Scientist: The target is UPF0102 protein A2763_04520, from the Parcubacteria group: MRKNVGKGGEDIACQFLERKGYKIVERNYRQKWGEIDIIAEKEGTVRFVEVKTVSRENPSYRPEELIHTTKLRKVARTAALYMEGKQDNREFQIDAVTVVMNEVTRIARCKLFEQVLEDNL

The starting nanobody is: QVQLQESGGGLVQPGGSLRLSCAASGTTVSRNLMGWYRQAPGKERELVASISPYGYALYAESVEGRFTISRDNVKNTLYLQMNSLKPEDTAMYYCRDEDLGSWGQGTQVTVSS

Predicted structure:
């Protein structure tokens, strides 16, 4: 049921990222060993972006709590394999975007979290 | 071939309202991510508002609460309702189909006393 909200959230995240200076390279990269929502470039680095969409604003929660470290480590492993496979020697980092979609007002709000993991796997 | 034709621009006093329309052909506005952009003289084109296929809107902070993006699926038309207009809203406004990368020709909005 929430699959349509997640797809809409990813489209919105891409527009938000472009406003933040990201150049979108690829979306929905899927391999048997991992998935990456958005692959982008900014300021000479490759950005692997996890998108977390929530269908309701909740002012009592902190958006960073929606971002799960276990999932991000899987994204980081997939990102390292992507860079190796492309023989790309650029620096890369894992970023996250939260998209809060208010079902009543039909307004989305995004927040960017850069470099959510310190080490590259 | 995708064609996007904007209309509804004009000259308006501060505090006034305008509704921009973008008539589309060769694409379906209800199925694609659609956006309104603006470009003031000497500035880069910026996103004003977008609406997803599922009806969720994203607004630039400078226009949130004053502008409303919407669409009419029967007329295949995207709208931007602009209320409480300010001189800084003066710009050429463009419709864009984000999925296809197509742009309209633009419609001028001028807000001056």
């Amino acid at each position: 049921m929430r699959k349509n909200v997640g797809k809409g959230g990813e489209d919105i995240a891409c527009q938000f990222l472009e406003r933040k200076g990201y150049k979108i390279v690829e979306r929905n990269y899927r391999q048997k060993w991992g998935e990456i929502d958005i692959i982008a470039e900014k300021e000479g680095t490759v950005r692997f972006v996890e998108v977390k969409t929530v269908s309701r604003e909740n002012p009592s929660y902190r958006p960073e709590e929606l971002i799960h470290t276990t999932k991000l480590r899987k994204v980081a492993r997939t990102a390292a394999l992507y860079m190796e496979g492309k023989q790309d020697n650029r620096e890369f980092q894992i970023d996250a975007v939260t998209v809060v979609m208010n079902e009543v007002t039909r307004i989305a709000r995004c927040k960017l979290f850069e470099q959510v993991l310190e080490d590259n796997l | 071939q995708v064609q996007l034709q904007e209309s509804g621009g004009g000259l308006v006093q501060p505090g006034g309202s305008l509704r921009l329309s973008c008539a589309a052909s060769g694409t379906t506005v209800s199925r694609n991510l659609m956006g309104w952009y603006r470009q003031a003289p000497g500035k880069e084109r910026e996103l004003v508002a977008s609406i997803s296929p599922y009806g969720y809107a994203l607004y630039a902070e400078s226009v949130e609460g004053r502008f409303t993006i919407s669409r009419d699926n029967v007329k295949n038309t995207l709208y931007l309702q602009m209320n409480s207009l300010k001189p800084e809203d003066t710009a050429m406004y463009y419709c864009r189909d984000e999925d296809l990368g197509s742009w309209g020709q633009g419609t001028q909005v001028t807000v001056s006393s």

Colleague: All structures and binding changes here are computed predictions, with nothing measured in a lab.

Scientist: With residues numbered sequentially along each chain, the first round makes S52->V in the binder's CDR2. What happens?

Colleague: It is predicted to be neutral. S52 only grazes the target's helical residue I12, while valine packs against it. Elsewhere, the binder's E98 stops packing against target Q15, which may offset that gain. The starting design remains the running best.

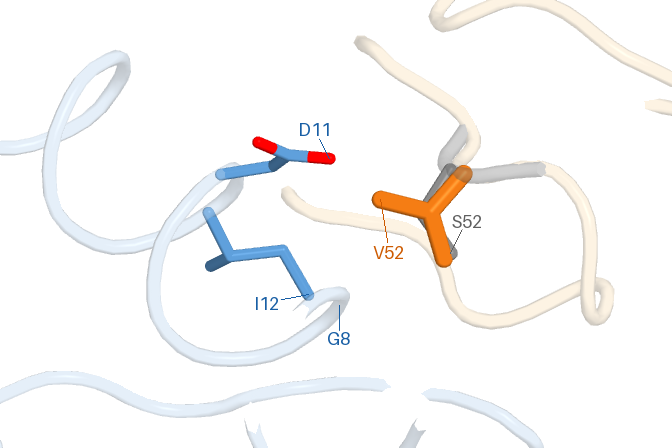
S52->V near target G8, D11 and I12, with the old side chain gray, the new one orange and target residues blue. Only one of the repeated predictions is pictured each time, with dashes for its possible hydrogen bonds; the description keeps to bonds found in a majority of the models.

Scientist: What about L33->I/S50->I/Y56->H/L58->A, across CDR1 and CDR2?

Colleague: Predicted binding is much weaker. Originally, L33 rests against target D11 and Q15, S50 hydrogen-bonds to that same glutamine, Y56 lies against target M101, E103 and R106, and L58 meets target I12. The variant cannot be placed reliably. Losing a hydroxyl and trimming hydrophobic surface could both hurt, but no single edit can be blamed.

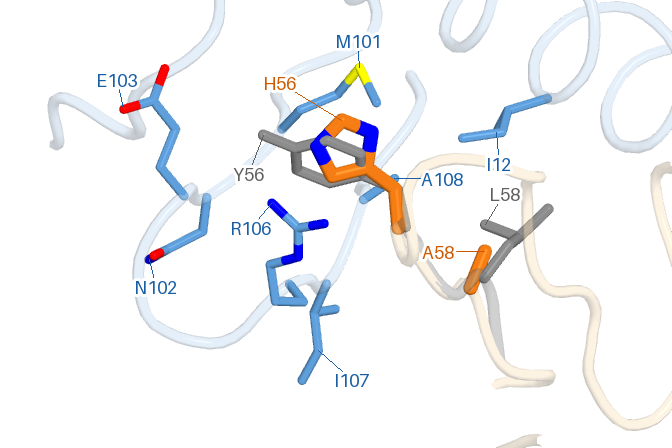
Y56->H and L58->A laid onto the earlier design's pose, near target I12, M101, E103 and R106.

Scientist: How does G55->W in CDR2 fare?

Colleague: It is predicted to impair binding severely. G55 only brushes target R106, and the tryptophan variant has no dependable pose. The loop may need glycine's backbone freedom or lack room for a large ring, though the contacts cannot settle that.

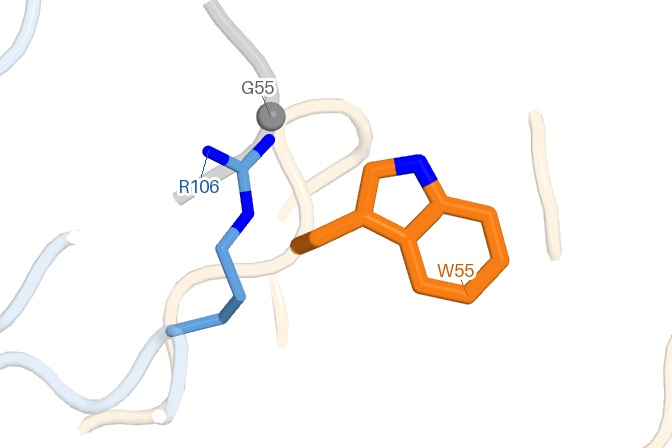
G55->W beside target R106.

Scientist: And L33->N/S52->R/Y54->F/A57->L?

Colleague: Predicted affinity decreases sharply. In the running best, Y54 packs against target N4 and G8 and has a backbone hydrogen bond to target R106. A57 pairs backbone to backbone with R106 and A108 in a target strand. The variant's placement is too uncertain to show what survives. A long, charged arginine near target I12 might fit poorly, but it is not tested alone.

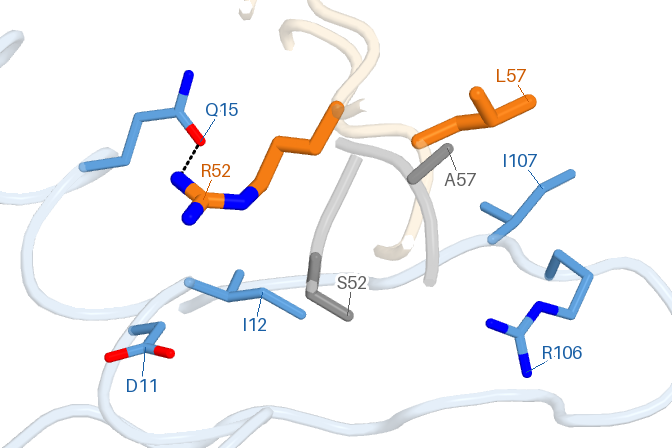
A57->L and S52->R with target D11, I12, Q15, R106 and I107.

Scientist: What does S50->N do by itself?

Colleague: Predicted binding is weaker. Serine hydrogen-bonds to Q15 on the target helix, whereas asparagine yields no trustworthy arrangement. An amide can also form hydrogen bonds, so I would infer that reach and geometry matter here as well as polarity.

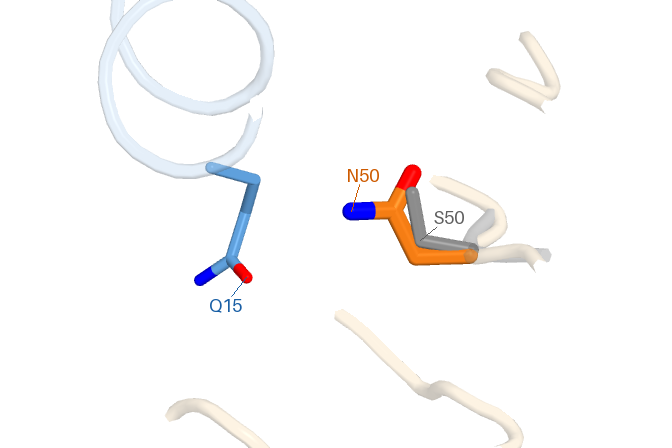
S50->N beside target Q15.

Scientist: The next round makes L33->K/S50->K/G55->Y/Y56->M. How does it compare?

Colleague: It is predicted to be strongly deleterious. It removes the serine that bonds to target Q15, the loop glycine, and the ring lying against target M101. Lysine at binder position 33 might seem a match for target D11, but there is no reliable pose to support a salt bridge or apportion the damage.

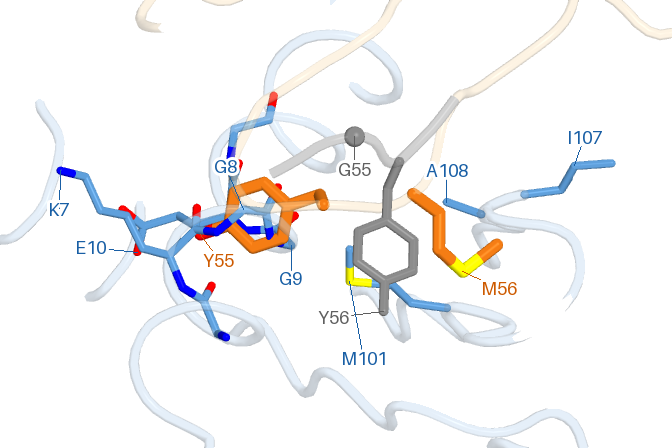
Y56->M and G55->Y laid onto the earlier design's pose, with target residues including G8, D11, M101 and I107.

Scientist: What about A57->N in CDR2?

Colleague: Predicted affinity decreases greatly. A57 bonds to target R106 and A108 through its backbone, which asparagine could in principle do too, yet the variant finds no convincing placement. Asparagine is often a poor strand former, so it may disfavor the shape needed for pairing.

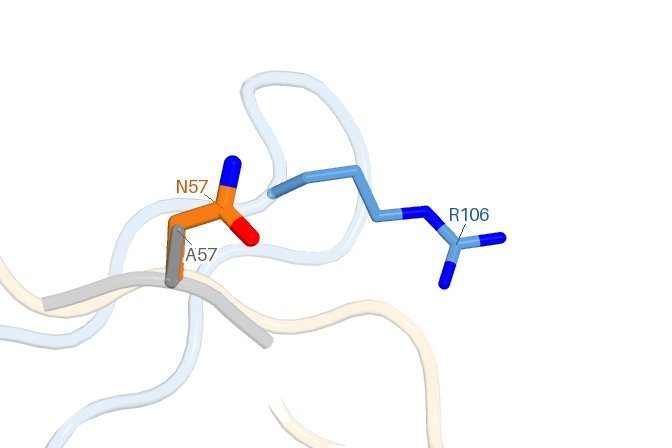
A57->N beside target R106.

Scientist: And its neighbor, L58->F?

Colleague: Predicted binding is much stronger, and this becomes the running best. Leucine packs only against target I12. Phenylalanine also reaches the target's Q15 and F16 in the helix and C110 in the strand, suggesting that the broad ring fills a largely hydrophobic space between them.

The binder's framework also engages target R19 more fully: E46 gains a salt bridge, L47 a backbone hydrogen bond and A60 a packing contact. Some packing is lost, between binder L33 and target Q15, binder Y54 and target G8, and binder Y56 and target E103.

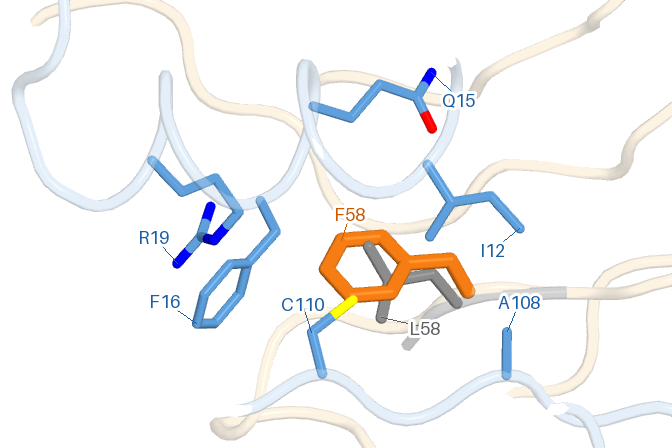
L58->F among target I12, Q15, F16, R19, A108 and C110.

Scientist: With F58 carried forward, what does Y56->F do?

Colleague: Predicted affinity is about unchanged, so the edit is not kept. Tyrosine lies against target M101 and R106 and hydrogen-bonds to the latter. Phenylalanine gives up that bond, keeps the packing and adds contact with target E103. The hydroxyl seems dispensable.

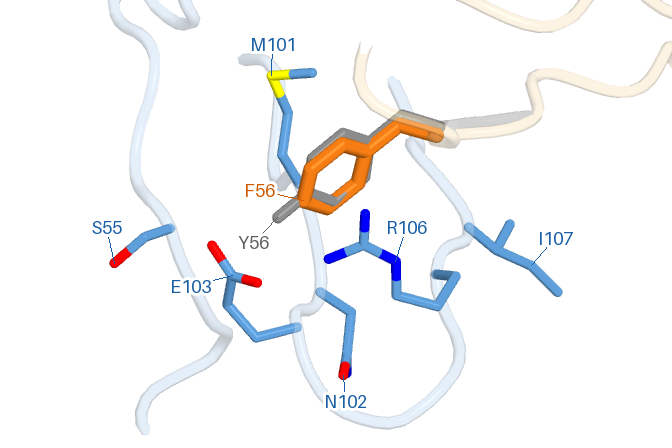
Y56->F near target M101, E103 and R106.

Scientist: How about L33->T/G55->Q/Y59->L/E98->T, which spans all three CDRs?

Colleague: That is predicted to impair binding greatly. Beforehand, L33 touches target D11, Y59 rests on target I107, and E98 hydrogen-bonds to target Q15. Afterward, the binder cannot be positioned with confidence. Shorter side chains may fail to reach those partners, and G55 is replaced again, but these effects cannot be separated.

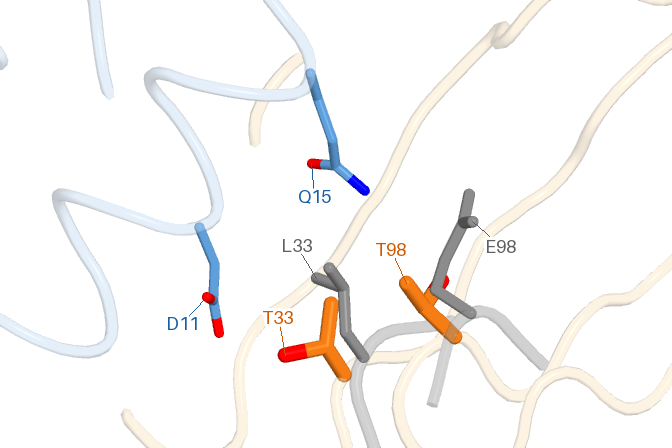
L33->T and E98->T with target D11 and Q15.

Scientist: What happens with F58->M?

Colleague: Predicted binding is far weaker. Methionine still meets target I12, Q15 and F16, but misses C110. The framework's recently gained contacts with target R19 also disappear, although binder Y54 regains target G8. A flexible hydrophobic chain apparently cannot seat the binder as the rigid ring does.

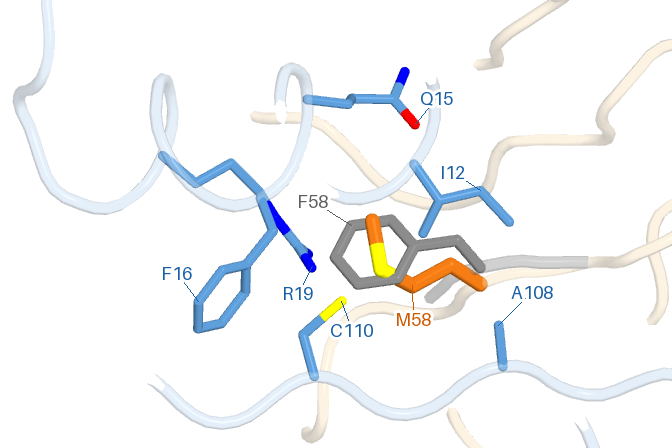
F58->M among target I12, Q15, F16, R19, A108 and C110.

Scientist: And S50->G?

Colleague: Predicted affinity decreases steeply. The serine's hydrogen bond to target Q15 goes, and glycine makes no lasting contact. Binder Y37 picks up a bond to Q15, but F58 loses target F16, and target R19 loses its salt bridge to E46 and backbone bond to L47. The small hydroxyl may help align the surrounding interface.

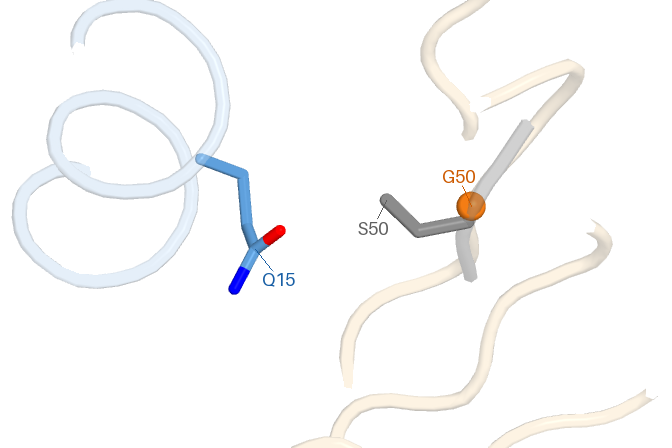
S50->G beside target Q15.

Scientist: What does L33->Q do in CDR1?

Colleague: It is predicted to be deleterious. Leucine's packing against target D11 is exchanged for a hydrogen bond to target Q15. For this long, flexible side chain, the new bond apparently does not repay what is lost.

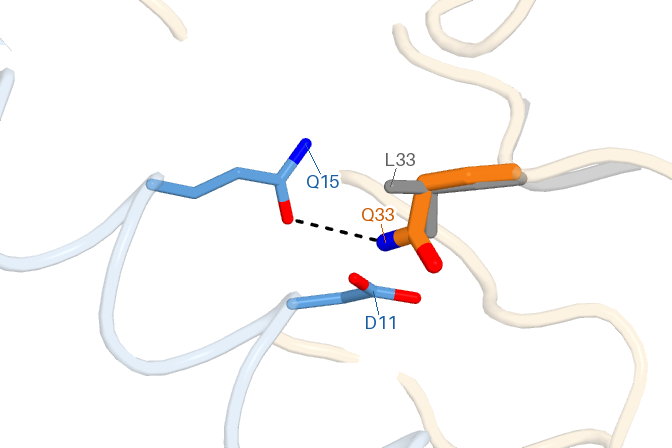
L33->Q with target D11 and Q15.

Scientist: What about S50->A/Y54->L/G55->R/F58->L, all in CDR2?

Colleague: Predicted binding is much weaker. In the running best, S50 bonds to target Q15, Y54 meets target N4 and R106, G55 lightly contacts R106, and F58 nestles among target I12, Q15, F16 and C110. The variant has no clear placement to compare. Losing the serine, glycine or phenylalanine could each contribute, as earlier single edits suggest, but this round cannot tell them apart.

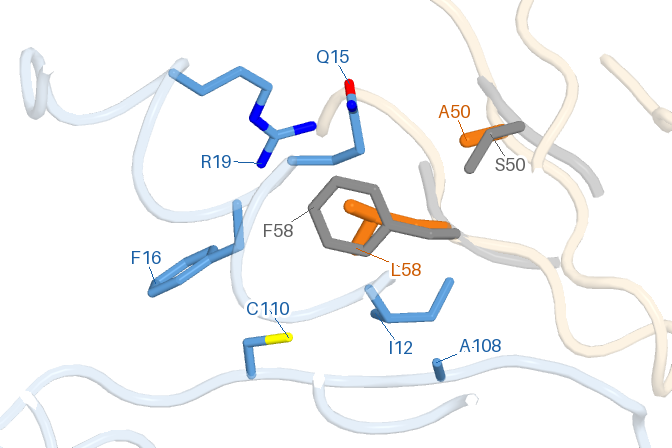
F58->L and S50->A with target I12, Q15, F16, R19, A108 and C110.

Scientist: How does S52->T fare?

Colleague: It is predicted to improve binding, and joins F58 in the running best. Serine has no persistent target contact at this stage, while threonine packs against target I12, plausibly through its added methyl group. Valine reaches I12 too, without benefit, so keeping a hydroxyl may matter. However, the valine round lacks F58, which clouds the comparison.

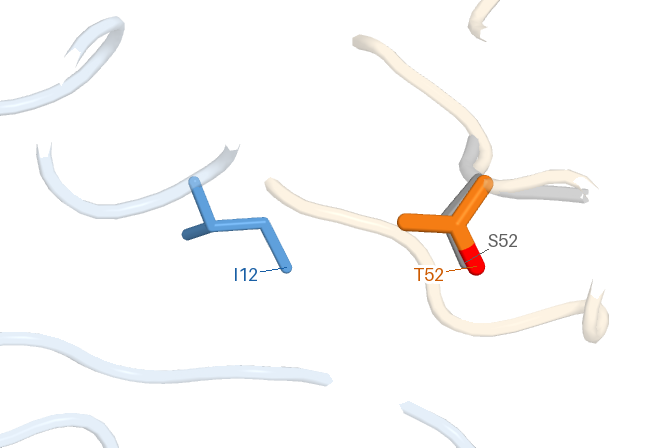
S52->T beside target I12.

Scientist: On that background, what about A57->M?

Colleague: It is predicted to be neutral, and the running best keeps alanine. Methionine preserves the backbone pairing with target R106 and A108 and adds packing against R106. So there is room for a longer side chain, and size alone is unlikely to explain the asparagine result.

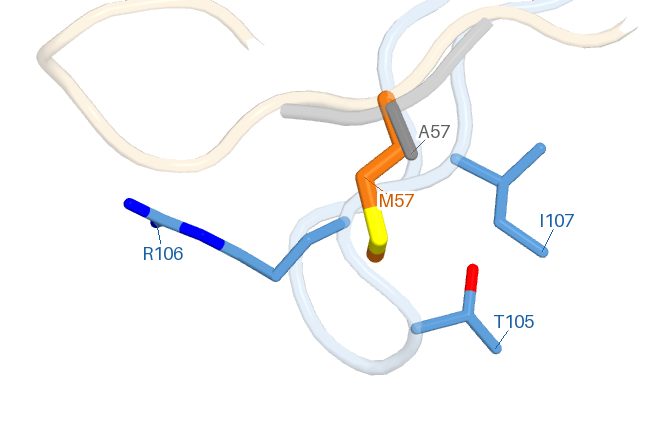
A57->M with target T105, R106 and I107.

Scientist: What comes of Y54->G/Y56->F/A57->M/E98->N?

Colleague: Predicted affinity increases, and all four edits enter the running best. G54 gives up tyrosine's packing and hydrogen bond with target N4 but retains the backbone bond to target R106. F56 adds contact with target E103, and M57 adds packing against R106. N98 only skims target Q15, as E98 does by this stage. Meanwhile, binder F58 loses contact with target C110.

Y56->F and A57->M are each predicted to be neutral alone in earlier rounds, so the gain may come from the other edits or from the combination. The contacts do not tell us which.

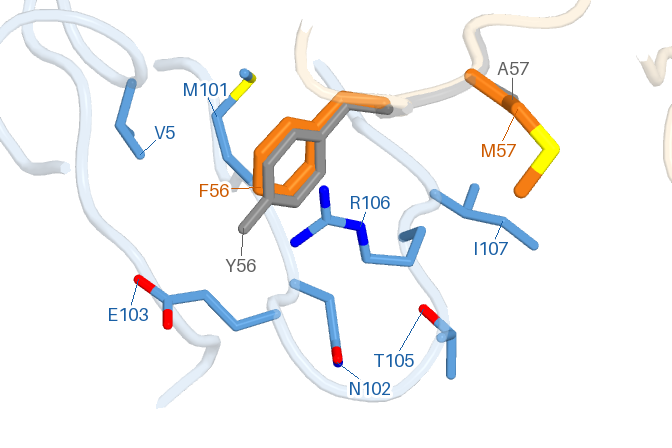
Y56->F and A57->M near target M101, E103, T105, R106 and I107.

Scientist: And L33->N by itself?

Colleague: Predicted binding stays about the same, so leucine remains. Here L33 packs against target D11 and Q15. Asparagine replaces that with a hydrogen bond to Q15, while binder F58 regains target C110. Glutamine makes a similar bond yet fares worse against its own running best, a difference that could reflect chain length or the changed background.

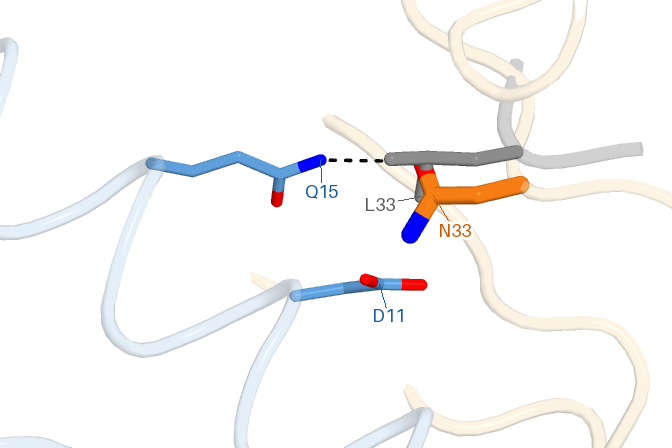
L33->N with target D11 and Q15.

Scientist: Which design is best overall?

Colleague: The one carrying S52->T/Y54->G/Y56->F/A57->M/L58->F/E98->N. Its predicted binding is much stronger than the starting design's, and its interface is modelled with confidence. Its sequence is: QVQLQESGGGLVQPGGSLRLSCAASGTTVSRNLMGWYRQAPGKERELVASITPGGFMFYAESVEGRFTISRDNVKNTLYLQMNSLKPEDTAMYYCRDNDLGSWGQGTQVTVSS

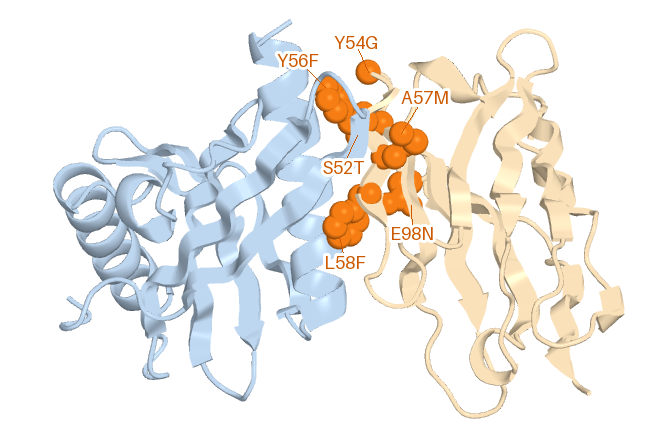
The whole final complex, with the target pale blue, the binder pale orange and side chains that differ from the start as orange spheres.

Scientist: What does this target want from a binder?

Colleague: The predictions favor a CDR2 that engages the target's helix and strand together. On the helix side, they favor phenylalanine at binder position 58 against target I12, Q15 and F16, serine at 50 bonding to Q15, and threonine at 52 against I12. On the strand side, binder position 57 pairs its backbone with target R106 and A108, and accepts alanine or methionine. Either tyrosine or phenylalanine at 56 covers target M101 and R106, while position 54 keeps its backbone bond even as glycine.

Around that core, binder Y59 rests on target I107, framework E46, L47 and A60 engage target R19, and framework E64 forms a salt bridge with target R109, though none of these is edited alone.

The predictions disfavor leucine or methionine at binder position 58, glycine or asparagine at 50, asparagine at 57 and glutamine at 33. They also favor keeping G55: every variant replacing it is predicted to bind much more weakly, although only tryptophan is tested by itself.